Scientist: This site on glutathione transferase from Acrobeloides nanus mixes acidic and basic side chains, so a charge that suits one residue may repel its neighbor. How does an antibody Fv fit such a surface?

The target is: MVLAGCSEEDKETCFKEKFMPAVEKTFPVLIRYLRESESGFFFKSGVSWVDFFIANKVLSLNGFHPELFEKYNELKEHCDRVHSLPQLKNYLEKREKTPF

The starting Fv is: VH: EVQLQESGPSLVKPSQTLSLTCSVTGDSINAFYESWIRKFPGNKLEYMGYIEYRGDTYYHPSLKSRISITRDTSKNQYYLQLNSVTTEDTATYYCARMQQFYWGQGTSVTVSS VL: DIVLTQSPATLSVTPGDSVSLSCRASQSVEEYLHWYQQKSHESPRLLIKYADILRSGIPSRFSGSGSGTDFTLSINSVETEDFGMYFCQQDKNLPLTFGGGTKLEIK

Colleague: The structures and binding outcomes here are all computed, and none is measured. Numbering is sequential along each chain. Antibody residues carry VH or VL, and the rest are the target's.

Scientist: VL Tyr32 hydrogen-bonds to Arg35 and Glu74, and VL Tyr50 rests against Arg35. What does VL p.Tyr32Ile+p.Tyr50Asn do?

Colleague: Predicted binding is greatly reduced, so the starting design remains the current lead. No reliable pose emerges. Losing both rings may leave Arg35 unsupported.

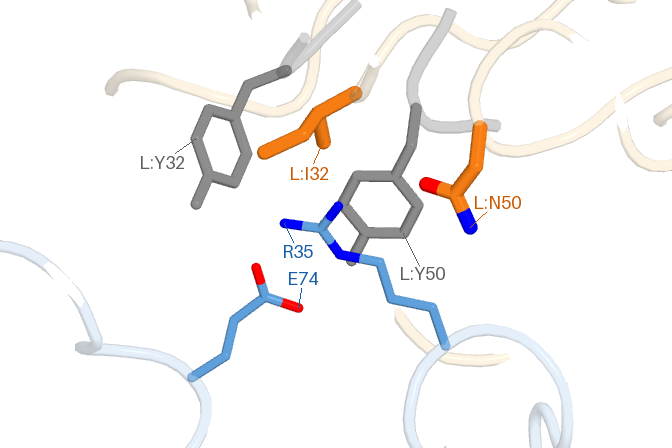
VL p.Tyr32Ile+p.Tyr50Asn is shown near Arg35 and Glu74, with old side chains gray, new ones orange and target residues blue. Only one of the repeated predictions is pictured each time, with dashes for its possible hydrogen bonds; the text counts only contacts that most of the models share.

Scientist: And VL p.Tyr32Lys+p.Arg55Gly? That replaces the same VL Tyr32, plus VL Arg55, which grazes Glu38.

Colleague: Predicted binding is essentially unchanged, and neither change is kept. VL Lys32 brings a positive charge close to Arg35, yet the design copes, suggesting this tyrosine is dispensable.

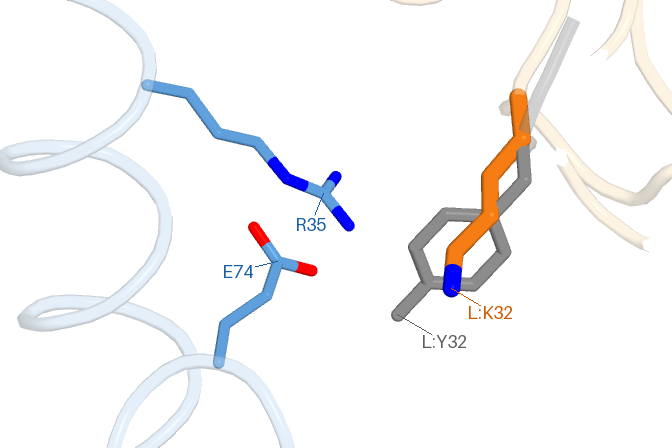
VL p.Tyr32Lys is shown with Arg35 and Glu74.

Scientist: VH Tyr33 brushes Glu77, while VL Val29 has no lasting contact. What about VH p.Tyr33Arg + VL p.Val29Ile?

Colleague: The modelled interface improves, and both enter the current lead. VH Arg33 forms a salt bridge with Glu77, while VL Ile29 stays out of contact. The charge pair is the likelier cause, though it isn't isolated.

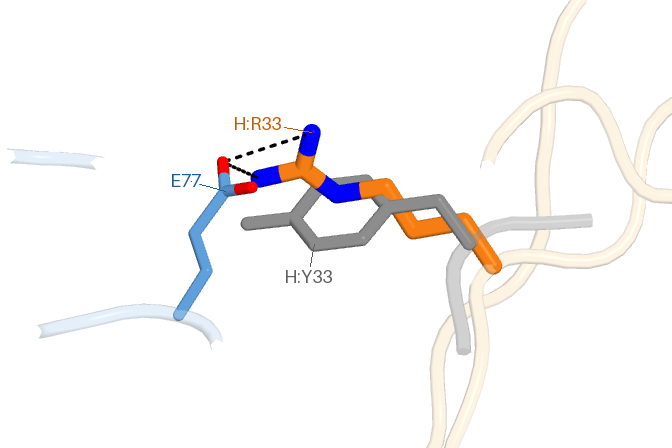
VH p.Tyr33Arg is shown with Glu77.

Scientist: How does VL p.Glu31Gln+p.Ser56Thr fare? VL Glu31 makes a salt bridge with Arg35, and VL Ser56 hydrogen-bonds to Glu38.

Colleague: It is predicted to be tolerated, without displacing the current lead. VL Thr56 preserves the hydrogen bonding, but VL Gln31 only skims Arg35, so that salt bridge seems optional.

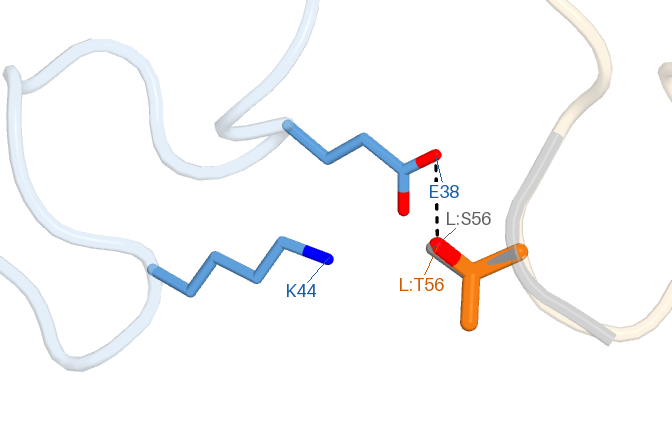
VL p.Ser56Thr is shown with Glu38 and Lys44.

Scientist: VH Tyr53 hydrogen-bonds to Asp80 and lies against it and Ser84. VL Asp91 has no steady partner. What happens with VH p.Tyr53Thr + VL p.Asp91Ser?

Colleague: Predicted affinity increases, and both are carried forward. VH Thr53 hardly reaches the target, but VH Arg54 now forms a salt bridge with Asp80, despite nearby Lys76. VH Gln100 also bonds to the Glu38 backbone. Removing the ring may give VH Arg54 room, and losing VL Asp91's charge could help too.

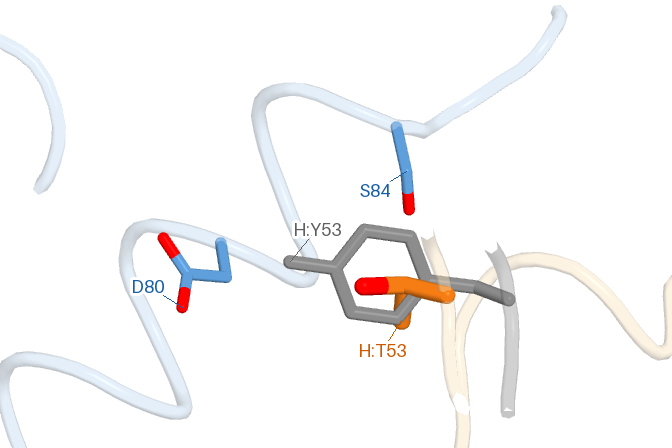
VH p.Tyr53Thr is shown with Asp80 and Ser84.

Scientist: VH Arg33 pairs with Glu77. Framework residue VL Lys49 pairs with Glu38 and hydrogen-bonds to the Arg35 backbone. What of VH p.Arg33Ala + VL p.Lys49Ile?

Colleague: The modelled interface deteriorates sharply, and the pair is dropped. There is no dependable pose. Neither replacement can pair with a carboxylate, which probably explains it, but their shares can't be separated.

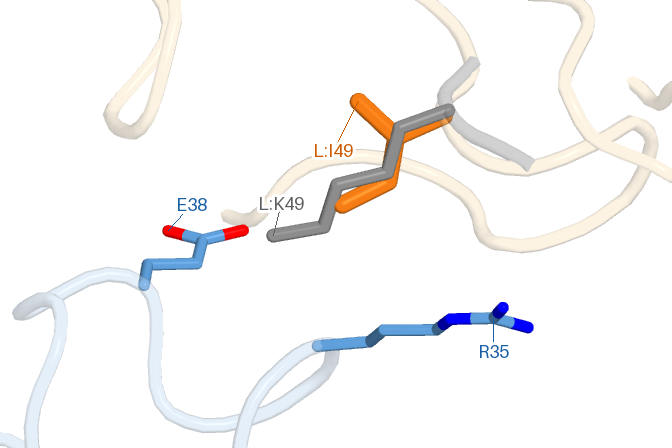
VL p.Lys49Ile is overlaid on the earlier design's pose, beside Arg35 and Glu38.

Scientist: Next is VH p.Ala31Leu + VL p.Ile53Leu. VH Ala31 now only grazes Arg81, Ser84 and Leu85, and VL Ile53 leans on Arg35.

Colleague: This design is superior by the score and becomes the current lead. VH Leu31 nestles against those residues, with its backbone hydrogen-bonded to Arg81. VL Leu53 reaches Glu36 as well as Arg35, and VH Gln99 bonds to Glu77. Leucine plausibly covers Leu85 and the nonpolar stem of Arg81 better than alanine.

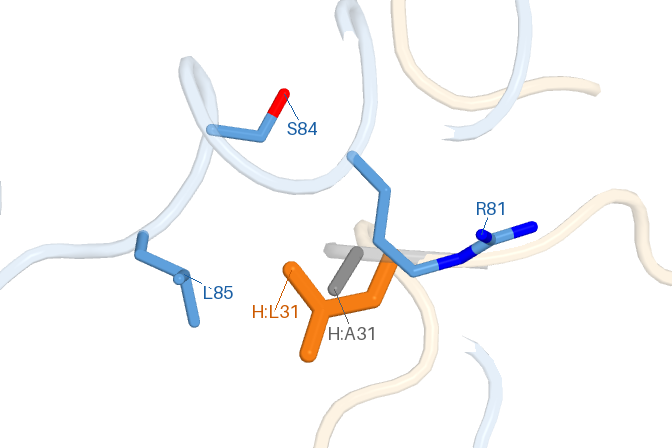
VH p.Ala31Leu is shown with Arg81, Ser84 and Leu85.

Scientist: VH Glu52 has no stable contact, and VL Asp52 just brushes Arg32. Does VH p.Glu52Asp + VL p.Asp52Glu matter?

Colleague: Predicted affinity stays about level, so the current lead stands. Neither new residue engages the target, and their length seems unimportant.

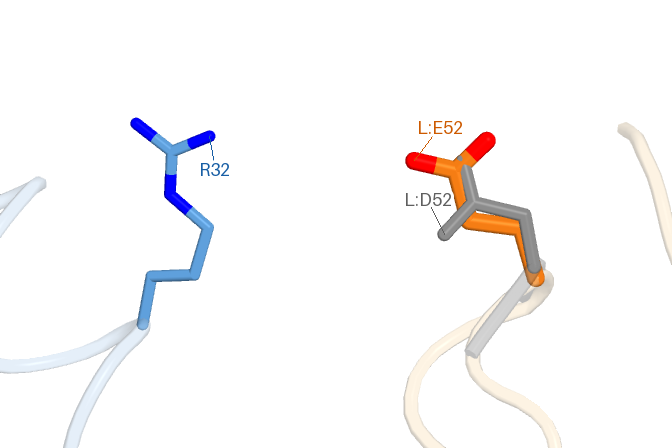
VL p.Asp52Glu is shown with Arg32.

Scientist: VH Arg33 pairs with Glu77, and VH Arg54 with Asp80, close to Lys76. What comes of VH p.Arg33Lys+p.Arg54Tyr?

Colleague: Predicted binding is much the same, and neither is adopted. VH Lys33 retains the salt bridge, so either cation appears to serve. VH Tyr54 hydrogen-bonds to Asp80 and lies against it, perhaps offsetting the lost charge pair by avoiding repulsion from Lys76.

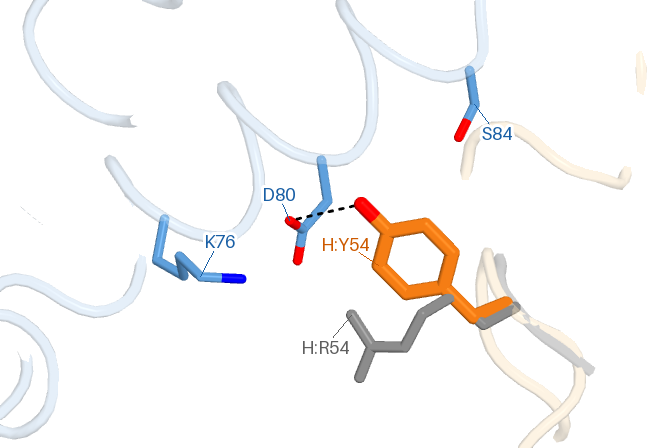
VH p.Arg54Tyr is shown with Lys76, Asp80 and Ser84.

Scientist: VH Leu31 covers Arg81, Ser84 and Leu85, and VL Tyr50 spans Arg35 and Glu74. How about VH p.Leu31Ile + VL p.Tyr50Thr?

Colleague: It is predicted to be severely damaging and is discarded. VH Ile31 loses Ser84 and the backbone bond to Arg81, while VL Thr50 no longer reaches Glu74. Hydrogen bonds from VH Gln99 to Glu77 and VH Gln100 to Glu38 also vanish. Branching near the backbone, the missing ring or both may spoil the fit.

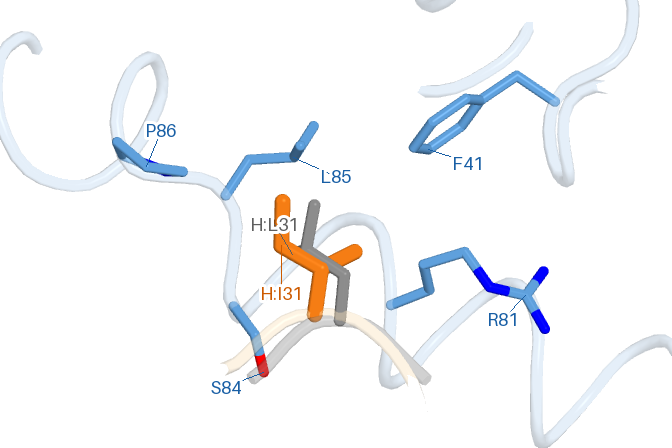
VH p.Leu31Ile is shown with Phe41, Arg81, Ser84, Leu85 and Pro86.

Scientist: And VH p.Asn30Val + VL p.Tyr32Val? VH Asn30 skims Ser84, and VL Tyr32 hydrogen-bonds to Glu74.

Colleague: The modelled interface holds about steady, and the current lead stays. VH Val30 still skims Ser84, while VL Val32 gives up the bond and only grazes Arg35. That points to VL Tyr50 as the more important loss when both tyrosines are replaced.

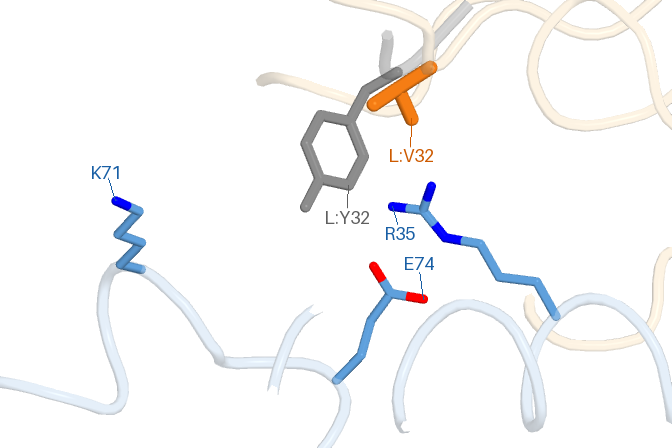
VL p.Tyr32Val is shown with Arg35, Lys71 and Glu74.

Scientist: What about VH p.Leu31Ser + VL p.Ser56Lys, replacing the leucine on Arg81, Ser84 and Leu85 and the serine bonded to Glu38?

Colleague: Predicted affinity decreases, so both are left behind. VH Ser31 keeps the backbone bond but loses the packing. VL Lys56 trades Glu38 for the Glu36 backbone and approaches Lys44. Lost nonpolar contact and charge repulsion could each contribute.

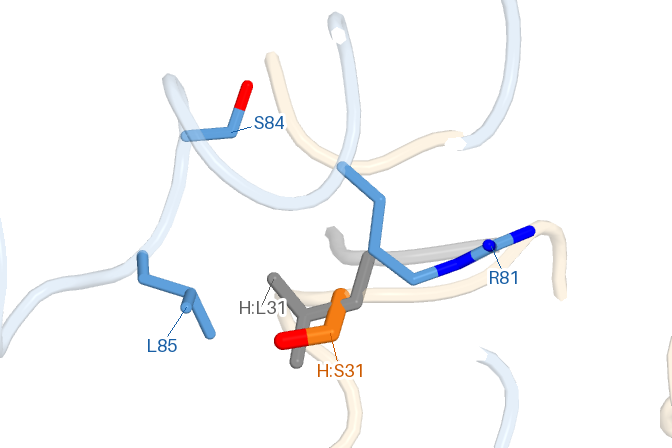
VH p.Leu31Ser is shown with Arg81, Ser84 and Leu85.

Scientist: VH Phe32 sits against Gly40 and Arg81, and VL Leu53 against Arg35 and Glu36. What follows from VH p.Phe32Pro + VL p.Leu53Asp?

Colleague: This design is far inferior by the score and is set aside. Neither new residue holds a contact, the pose moves, and VH Leu31 leaves Arg81. Proline may distort the loop, and aspartate may be unwelcome near Glu36.

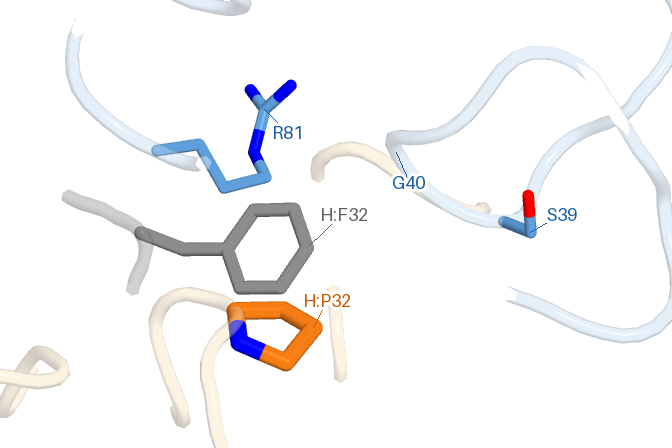
VH p.Phe32Pro is shown with Ser39, Gly40 and Arg81.

Scientist: Consider VH p.Thr53Arg + VL p.Leu53Phe. VH Thr53 lightly touches Asp80 and Ser84, and VL Leu53 rests on Arg35 and Glu36.

Colleague: Predicted binding is reduced, and the current lead remains. VH Arg53 gains a salt bridge with Asp80, and VL Phe53 contacts Arg32 and Arg35 but loses Glu36. The contacts don't clearly explain the decline, though either residue may be too bulky.

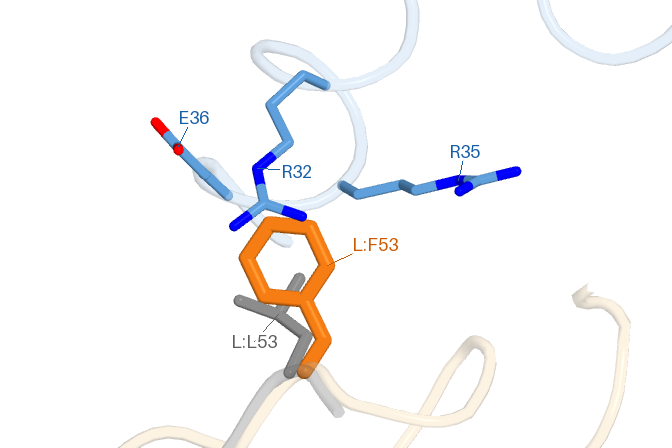
VL p.Leu53Phe is shown with Arg32, Arg35 and Glu36.

Scientist: What does VH p.Asn30Thr + VL p.Leu53Ile do, with VH Asn30 at the edge of Ser84 and VL Leu53 on Arg35 and Glu36?

Colleague: Predicted binding is about unchanged, and neither is retained. VH Thr30 remains marginal, and VL Ile53 keeps Arg35 but not Glu36. This suggests VH Leu31 supplies most of the gain when the two leucines arrive together.

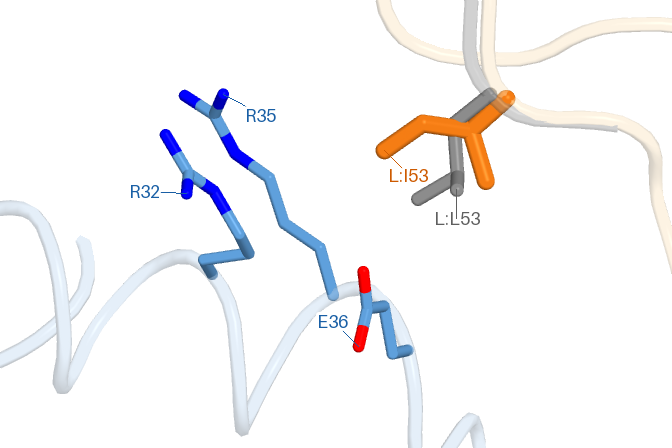
VL p.Leu53Ile is shown with Arg32, Arg35 and Glu36.

Scientist: VL Tyr50 lies across Arg35 and Glu74, and VL Ser56 bonds to Glu38. How does VL p.Tyr50Phe+p.Ser56His compare?

Colleague: The pair is predicted to be tolerated, with no gain to carry forward. VL Phe50 preserves the packing, so the ring seems to matter more than the hydroxyl. VL His56 only brushes Glu38 and Lys44, suggesting the serine's bonds are expendable.

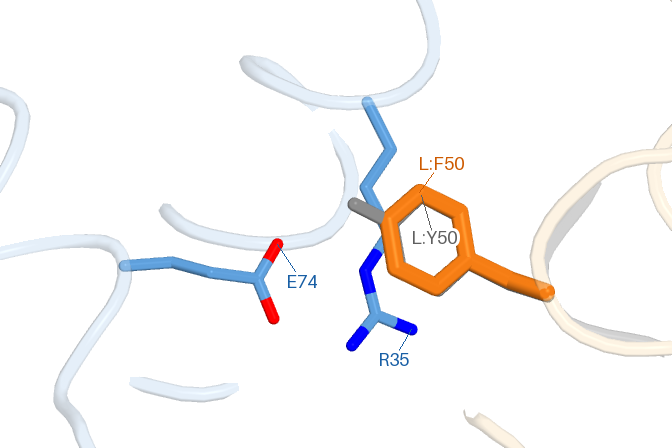
VL p.Tyr50Phe is shown with Arg35 and Glu74.

Scientist: Which design is best overall?

Colleague: The one combining VH p.Ala31Leu+p.Tyr33Arg+p.Tyr53Thr with VL p.Val29Ile+p.Ile53Leu+p.Asp91Ser. Its predicted binding is greatly improved over the start, with moderate confidence in the modelled interface.

Its sequence is: VH: EVQLQESGPSLVKPSQTLSLTCSVTGDSINLFRESWIRKFPGNKLEYMGYIETRGDTYYHPSLKSRISITRDTSKNQYYLQLNSVTTEDTATYYCARMQQFYWGQGTSVTVSS VL: DIVLTQSPATLSVTPGDSVSLSCRASQSIEEYLHWYQQKSHESPRLLIKYADLLRSGIPSRFSGSGSGTDFTLSINSVETEDFGMYFCQQSKNLPLTFGGGTKLEIK

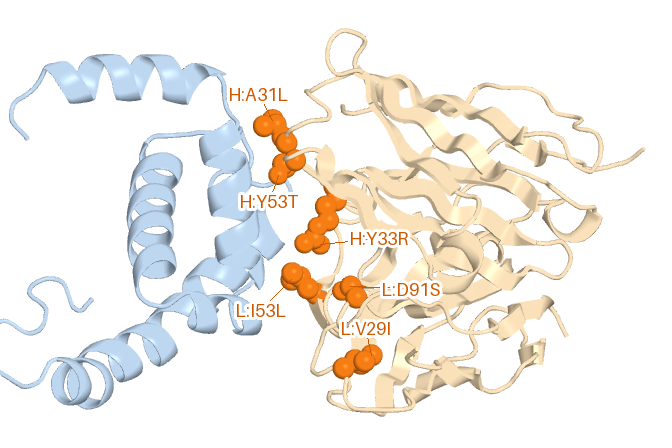
The whole final complex is shown with the target pale blue, the binder pale orange and side chains differing from the start as orange spheres.

Scientist: So what does this target want?

Colleague: The predictions favor VH Leu31 and VH Phe32 packed around Arg81, a cation at VH 33 for Glu77, and small VH Thr53 beside an arginine or tyrosine at VH 54 for Asp80. Around Arg35, they favor an aromatic ring at VL 50, leucine or isoleucine at VL 53, and VL Lys49 reaching Glu38. VH 30, VL 31 and VL 32 are more forgiving.

They disfavor designs that strip both cations facing Glu77 and Glu38, shrink VL 50, or put isoleucine or serine at VH 31. The same goes for proline at VH 32, arginine at VH 53, aspartate or phenylalanine at VL 53, and lysine at VL 56. Since the changes come in pairs, each individual preference remains an inference.